The target was an ecdysteroid-regulated 16 kDa protein-like sequence from Staphylinoidea: MNSSAYLVFAILAIAQLGFCDEVNYKDCGSAIGSVNKVSVSGCNKDMSRCILKRNTNATVDIEFVANENSNALKSVVHGVVMDVPVPFDLPNDNACSNSGIECPISSGSTYSYLATLPVLKKYPRVTVDIKWELKKDGSDFVCILIPAKLQ

The starting binder was a 69-residue miniprotein: SKEKRKEIIKIMIQILVDFVDEVDIKIEAALSDGGDPDDFDKLLDDIYEQAKFAYKMIRPLAKKLDEDQ

The site had a hydrophobic side, formed by target V81, M82, V84, V86 and F88 with the acidic D83 among them, and a basic side, formed by R54 and a loop running from K121 to V126. The binder lay across it with two helices. The first reached from target M82 to R54 and R125, while the second ran from target K121 across P124 to the valines. Every structure and binding outcome described here came from computation, and nothing was measured.

## Design 1: D18P+D21N

In the binder's first helix, D18 formed salt bridges with target R54 and R125 and rested against P124, while D21 only grazed R125. The predicted consequence of D18P+D21N was weaker binding. No reliable bound structure emerged. Proline probably distorted the helix and could not hydrogen-bond to the arginines, although D21N may have contributed. The starting binder remained the current lead.

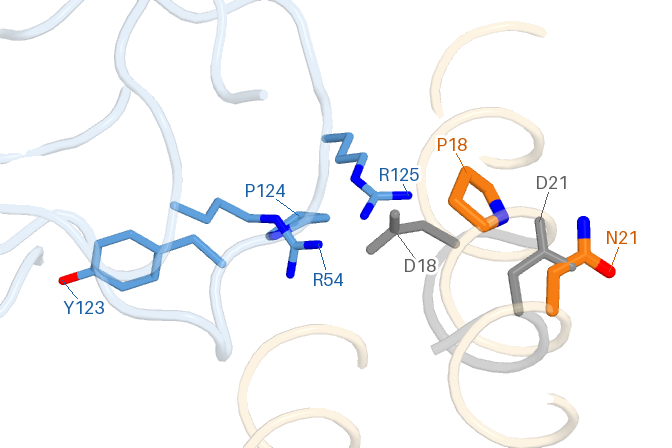
D18P+D21N near target R54, P124 and R125, with old side chains in gray, new ones in orange and target residues in blue. Only one of the repeated predictions is pictured each time, with dashes for its possible hydrogen bonds; the text goes by what most predictions agree on, which may be fewer bonds.

## Design 2: I15W+M57N+L61A

Binder I15 lay against target P124, M57 against V81, V86 and P124, and L61 against M82. Benchmarked against the current lead, the variant ranked lower for predicted binding. Its placement was uncertain. A bulky tryptophan, a polar asparagine and a short alanine could each have spoiled the hydrophobic fit.

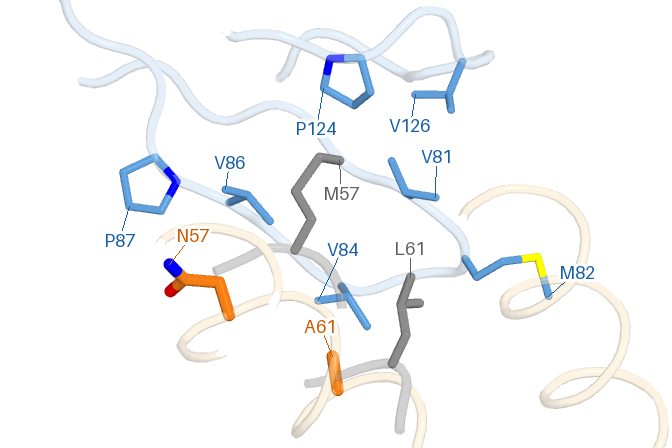
M57N+L61A laid onto the earlier pose, near target V81, M82, V86 and P124.

## Design 3: K4R+M57V

Binder K4 brushed target M82, and M57 covered V81, V86 and P124. After K4R+M57V, the predicted affinity was about the same, and the lead was unchanged. R4 formed a salt bridge with target D83, and V57 kept V81 and V86 but not P124. Elsewhere, binder K64 gained contact with target V84, while I8 lost M82, I11 lost V81 and D18 lost its bridge to R54. Gains and losses apparently cancelled.

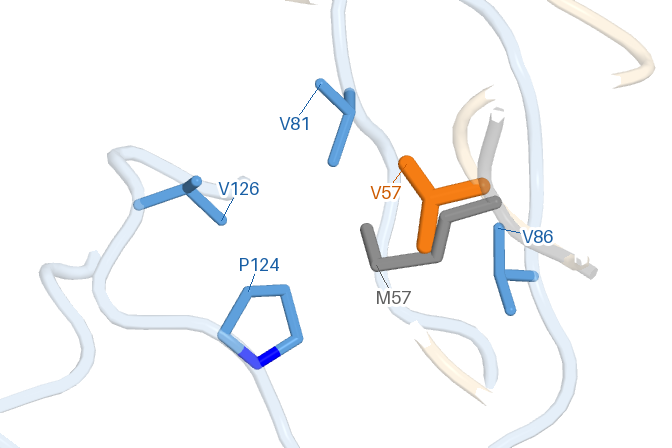
M57V beside target V81, V86, P124 and V126.

## Design 4: K4A+F53I

Binder K4 lay at the edge of the interface, whereas F53 sat centrally, against target V86, F88, K122, Y123 and P124. If tested, K4A+F53I would be expected to fall behind the current lead. The complex could not be modelled with confidence. The likelier cause was F53I, since a branched aliphatic side chain offers less surface than a flat ring.

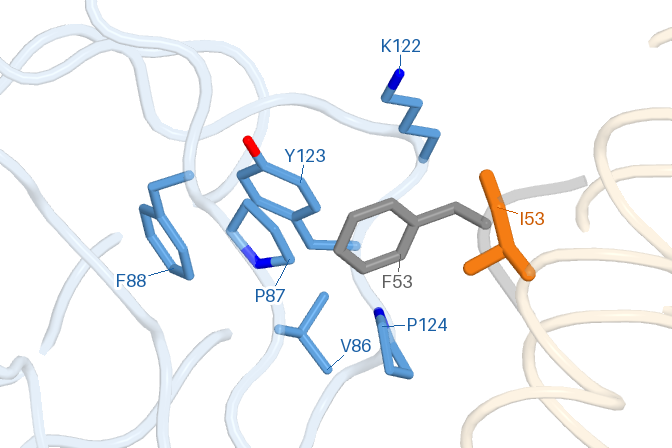
F53I among target V86, F88, K122, Y123 and P124.

## Design 5: D21S+D46E

Binder D21 scarcely reached target R125, and D46 paired with target K121. Judged against the current lead, the variant's predicted hold was neither firmer nor looser, so it was not adopted. S21 made no lasting contact, E46 preserved the salt bridge, and binder E22 gained one with target R125. The flexible lysine could apparently accommodate either acid.

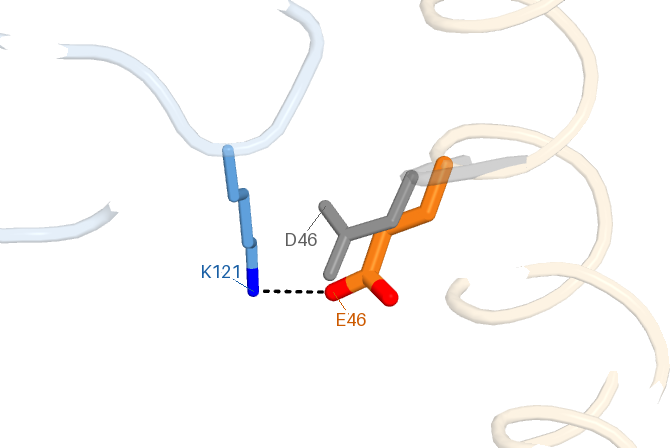
D46E beside target K121.

## Design 6: D18A+M57Q

Binder D18 engaged target R54 and R125, while M57 lay on V81, V86 and P124. The computed consequence of D18A+M57Q was weakened binding. No dependable pose was found. Alanine removed a polar partner for the arginines, and glutamine put an amide against nonpolar surface; either could have been responsible.

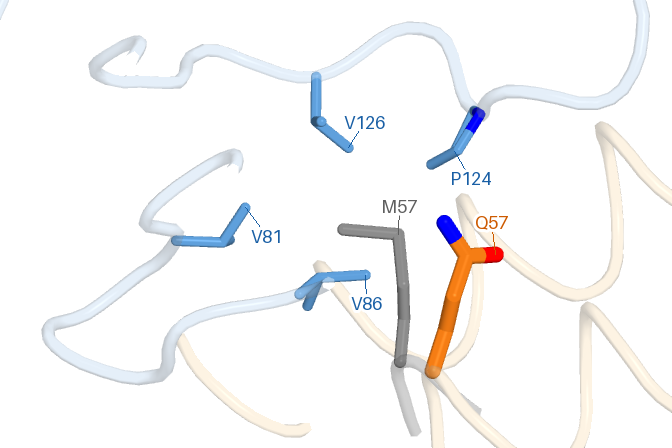
M57Q near target V81, V86, P124 and V126.

## Design 7: Q14N+D18E+D21E

Binder Q14 touched target V126, D18 bridged to R54 and R125, and D21 skimmed R125. Benchmarked against the current lead, the variant ranked about equally for predicted binding and did not replace it. Each mutation changed length while preserving chemistry, which may explain the tolerance, but the pose was too uncertain to show which contacts survived.

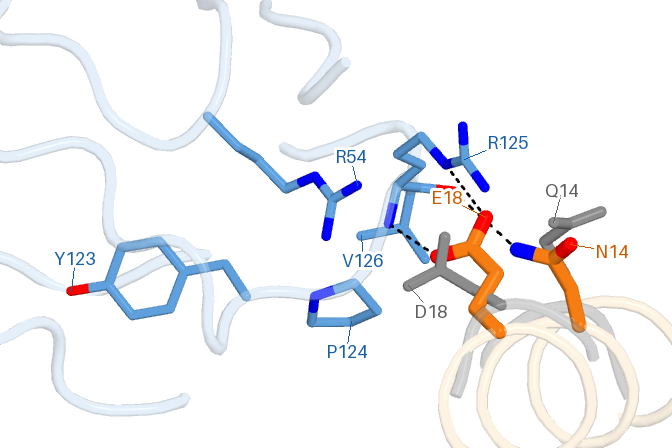
Q14N+D18E near target R54, P124, R125 and V126.

## Design 8: F53Y+K64P

Binder F53 nestled between target V86, F88 and the K122–P124 stretch, while K64 made glancing contact with M82, D83 and V84. After F53Y+K64P, the predicted affinity was lower. The model gave no trustworthy arrangement. The added hydroxyl may have been hard to bury, or proline may have disrupted the end of the second helix.

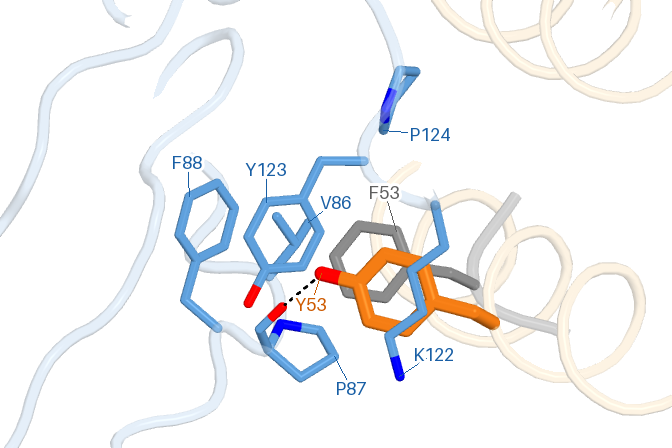
F53Y among target V86, F88, K122, Y123 and P124.

## Design 9: D18A+D21S

Binder D18 paired with target R54 and R125, and D21 lay just within reach of R125. In a test, D18A+D21S would be expected to trail the current lead. Its binding mode was unresolved. Because D21S had been tolerated in design 5, suspicion fell on D18A, whose methyl group could not hydrogen-bond to arginine.

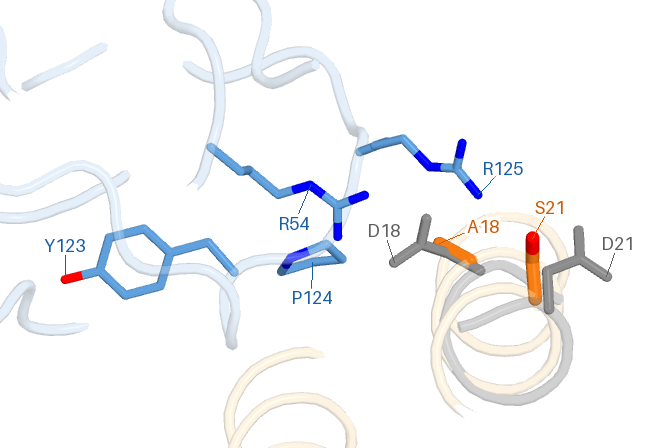
D18A+D21S laid onto the earlier pose, near target R54, P124 and R125.

## Design 10: K4L+E7K+F53L

Binder K4 brushed target M82, E7 rested on it, and F53 covered V86, F88 and K122–P124. Judged against the current lead, the variant's modelled hold was looser. It could not be placed reliably. As in design 4, losing the ring was a plausible cause, although the changes in charge near target M82 could also have mattered.

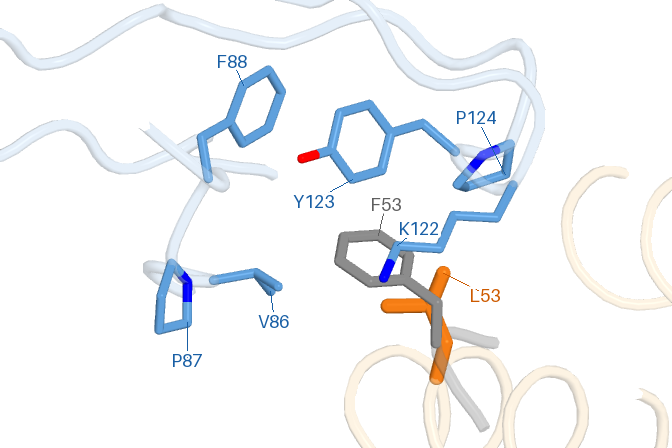
F53L among target V86, F88, K122, Y123 and P124.

## Design 11: D18N+E49D+A54Q

Binder D18 bridged to target R54 and R125, E49 grazed target K122, and binder A54 had no steady partner. The predicted consequence of D18N+E49D+A54Q was stronger binding, and the variant became the current lead.

N18 hydrogen-bonded to both the backbone and the side chain of target R125, D49 settled against K122, and Q54 reached P124. Binder E22 added a salt bridge to target R125, while Q50 lost its hydrogen bond to the K121 backbone. Position 18 thus seemed to need hydrogen bonding rather than charge, though the gain could not be assigned to one mutation.

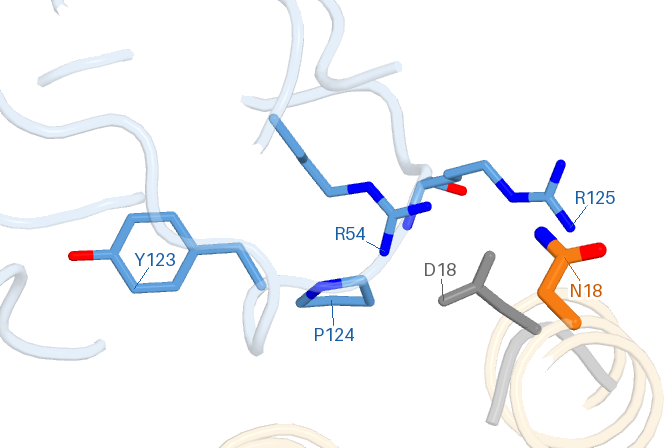
D18N beside target R54, P124 and R125.

## Design 12: K6I+I11V+M57V

Binder K6 made no steady contact, I11 touched target V81 and M82, and M57 spanned V81, V86 and P124. Benchmarked against the current lead, the variant ranked higher for predicted binding and replaced it.

I6 stayed clear of the target, V11 kept only M82, and V57 retained all of methionine's partners. Binder K4 gained a salt bridge to target D83, Q54 a hydrogen bond to the K122 backbone, and L61 contact with M82. Smaller side chains may have let the helices seat better, but M57V had brought no net gain in design 3, so its context probably mattered.

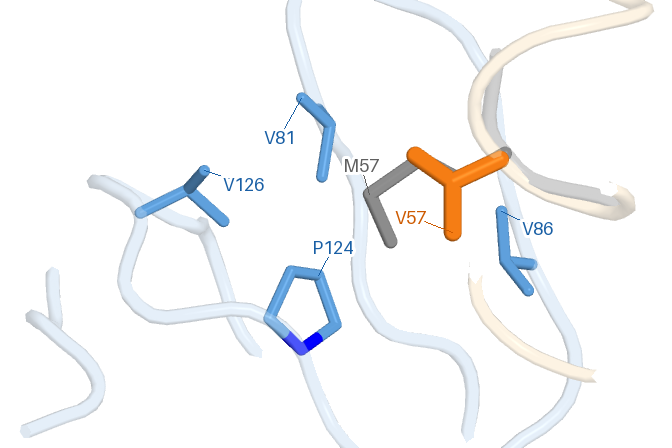
M57V against target V81, V86 and P124.

## Design 13: K56Y+P60L

In the second helix, binder K56 skimmed target V86 and P60 rested on V84. After K56Y+P60L, the predicted affinity was higher, and both mutations were carried forward.

Y56 only brushed target V86 and P87, while L60 kept V84. Binder L61 gained target V81 and K64 gained V84, whereas F53 lost F88 and V57 lost V81. Replacing proline may have regularized the helix along the hydrophobic strand, although its effect was not separated from that of K56Y.

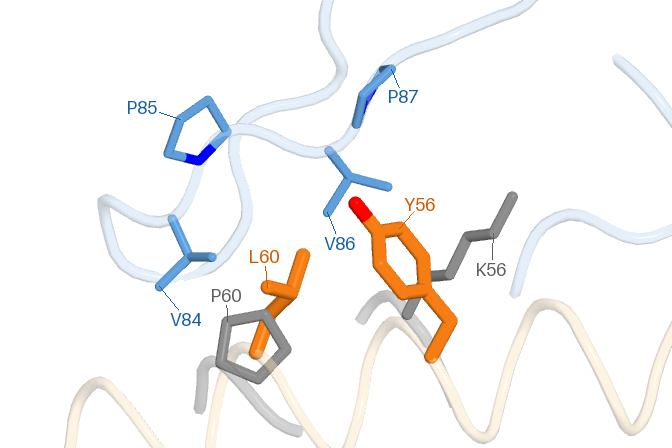
K56Y+P60L near target V84, P85, V86 and P87.

## Design 14: R5A+I27L

Neither R5 nor I27, both in the binder's first helix, touched the target consistently. If tested, R5A+I27L would be expected to finish far behind the current lead. No credible complex was obtained. Interface contacts did not explain the loss, which may have arisen within the binder's own fold.

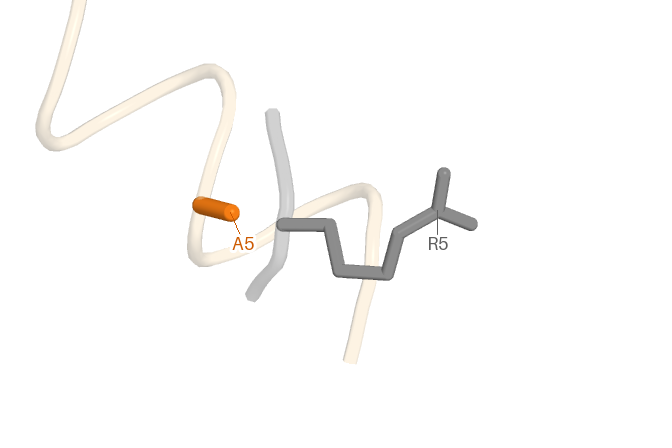
R5A laid onto the earlier pose, with no target residue close enough to draw.

## Design 15: K4R+V17E+D46S

Binder K4 lay on target M82 and paired with D83, V17 had no steady partner, and D46 paired with K121. Judged against the current lead, the variant's predicted hold was essentially unchanged, and the lead was retained. R4 kept lysine's contacts and added a hydrogen bond to the target M82 backbone. E17 stayed off the interface, and S46 only grazed target K121. The lost salt bridge was probably either dispensable or offset by the other mutations.

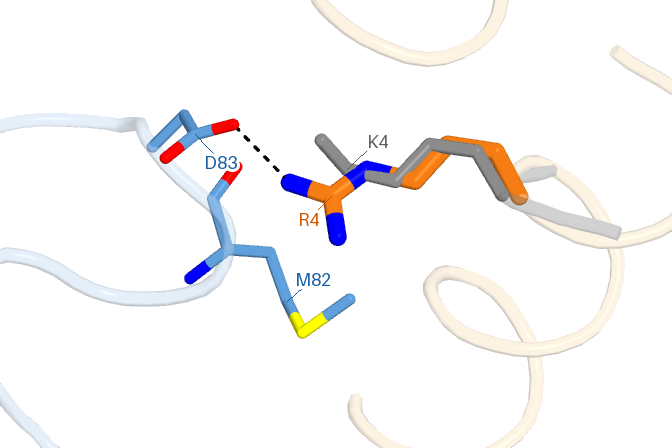
K4R beside target M82 and D83.

## Design 16: D49Q+Q54W

By now, binder D49 only brushed target K122, while Q54 hydrogen-bonded to the backbone of K122 and Y123 and lay against P124. The computed consequence of D49Q+Q54W was much weaker binding. Q49 remained marginal. W54 contacted target Y123 and P124 and kept the bond to K122, but lost the one to Y123. The indole probably fitted this loop less well than a slim amide, though removing the acid near target K122 may also have hurt.

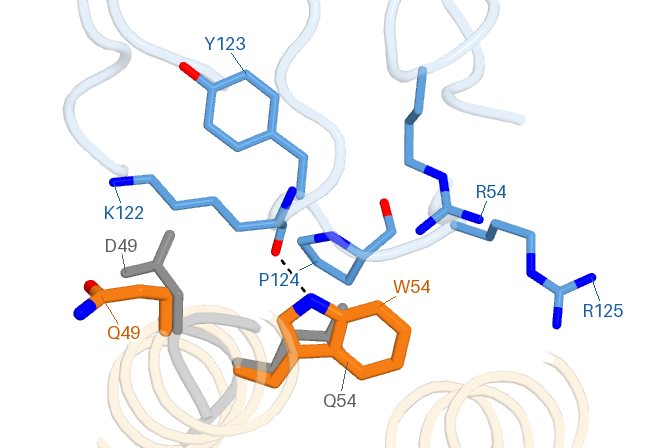
D49Q+Q54W near target K122, Y123, P124 and R125.

## Design 17: F53L+L61Y

Binder F53 covered target V86 and K122–P124, and L61 sat among V81, M82 and V84. Benchmarked against the current lead, the variant ranked far lower for predicted binding. Its pose was indeterminate. Leucine again may have underfilled the space left by phenylalanine, while tyrosine may have crowded the patch around target M82.

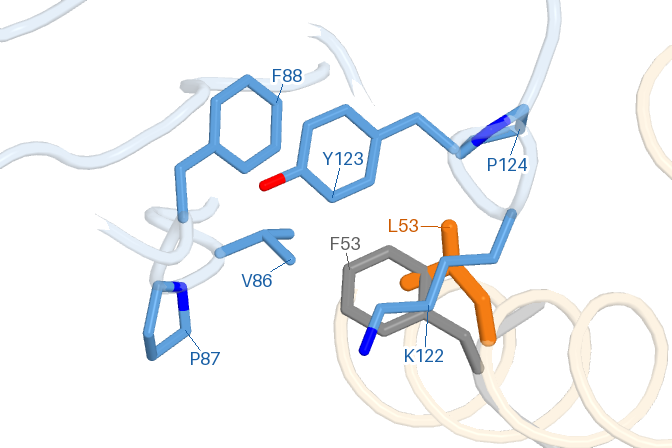
F53L laid onto the earlier pose, near target V86, K122, Y123 and P124.

## Design 18: K10Q+A30W

Binder K10 and A30, both in the first helix, lacked any steady target contact. After K10Q+A30W, the predicted affinity was higher, and the variant became the current lead. Neither new side chain engaged the target, so contacts offered no explanation. One possibility was that removing a positive charge helped against a largely basic site; another was a steadier fold.

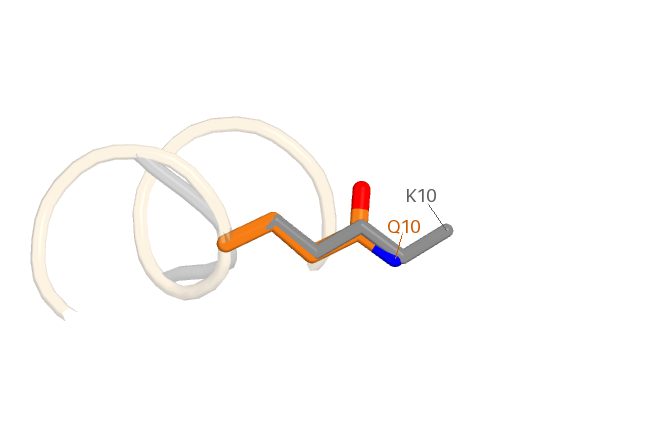
K10Q, with no target residue close enough to draw.

## Design 19: K4R+I58L

Binder K4 rested on target M82 and paired with D83, while I58 made no steady contact. If tested, K4R+I58L would be expected to come out level with the current lead, which was therefore kept. R4 again added a hydrogen bond to the target M82 backbone, and L58 remained out of contact. Lysine apparently already supplied what this edge of the site required.

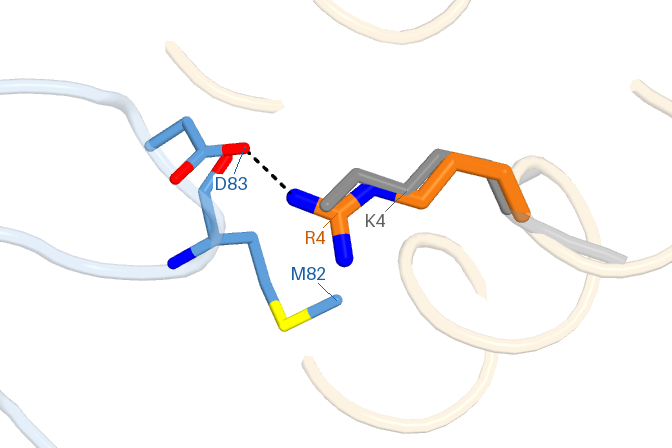
K4R next to target M82 and D83.

## The final binder and its site

Design 18 was the best overall, with a confidently modelled interface and far better predicted binding than the start. It carried K6I+K10Q+I11V+D18N+A30W+E49D+A54Q+K56Y+M57V+P60L.

Its sequence was: SKEKRIEIIQVMIQILVNFVDEVDIKIEAWLSDGGDPDDFDKLLDDIYDQAKFQYYVIRLLAKKLDEDQ

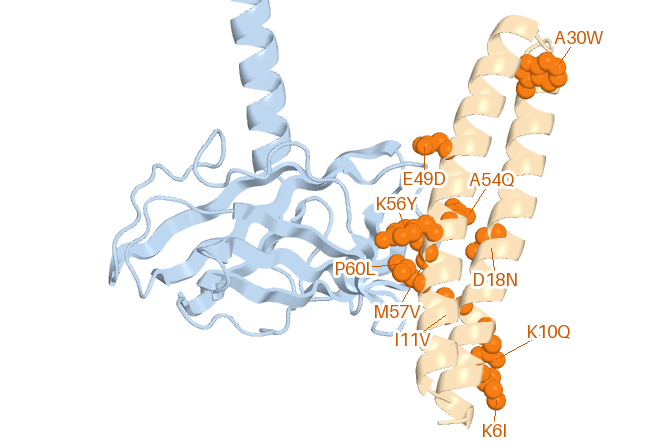
The final complex, with the target in pale blue, the binder in pale orange and side chains differing from the start as orange spheres.

The predictions favored a hydrophobic center anchored by binder F53 against target V86 and K122–P124. Every design that replaced it, with isoleucine, leucine or tyrosine, fared worse, although each carried other mutations. Around it, they favored aliphatic side chains: binder I8 and V11 on target M82, I15 on P124 and V126, and V57, L60 and L61 along the V81–V86 stretch.

At the basic loop, the predictions favored amides able to hydrogen-bond to the target backbone, with binder Q14 and N18 at R125 and binder Q54 at K122 and Y123. Complementary charges lined the rim. Binder E22 met target R54 and R125, lysine or arginine at position 4 met D83, and an acid at position 46 met K121, though this last pair appeared negotiable.

The patterns to avoid, all inferred from combined mutations, were new prolines within the helices, alanine at binder position 18, polar side chains at 57, bulky rings at 15, 54 or 61, and alanine at 61. Positions outside the interface also called for care, since mutating them moved predicted binding in both directions.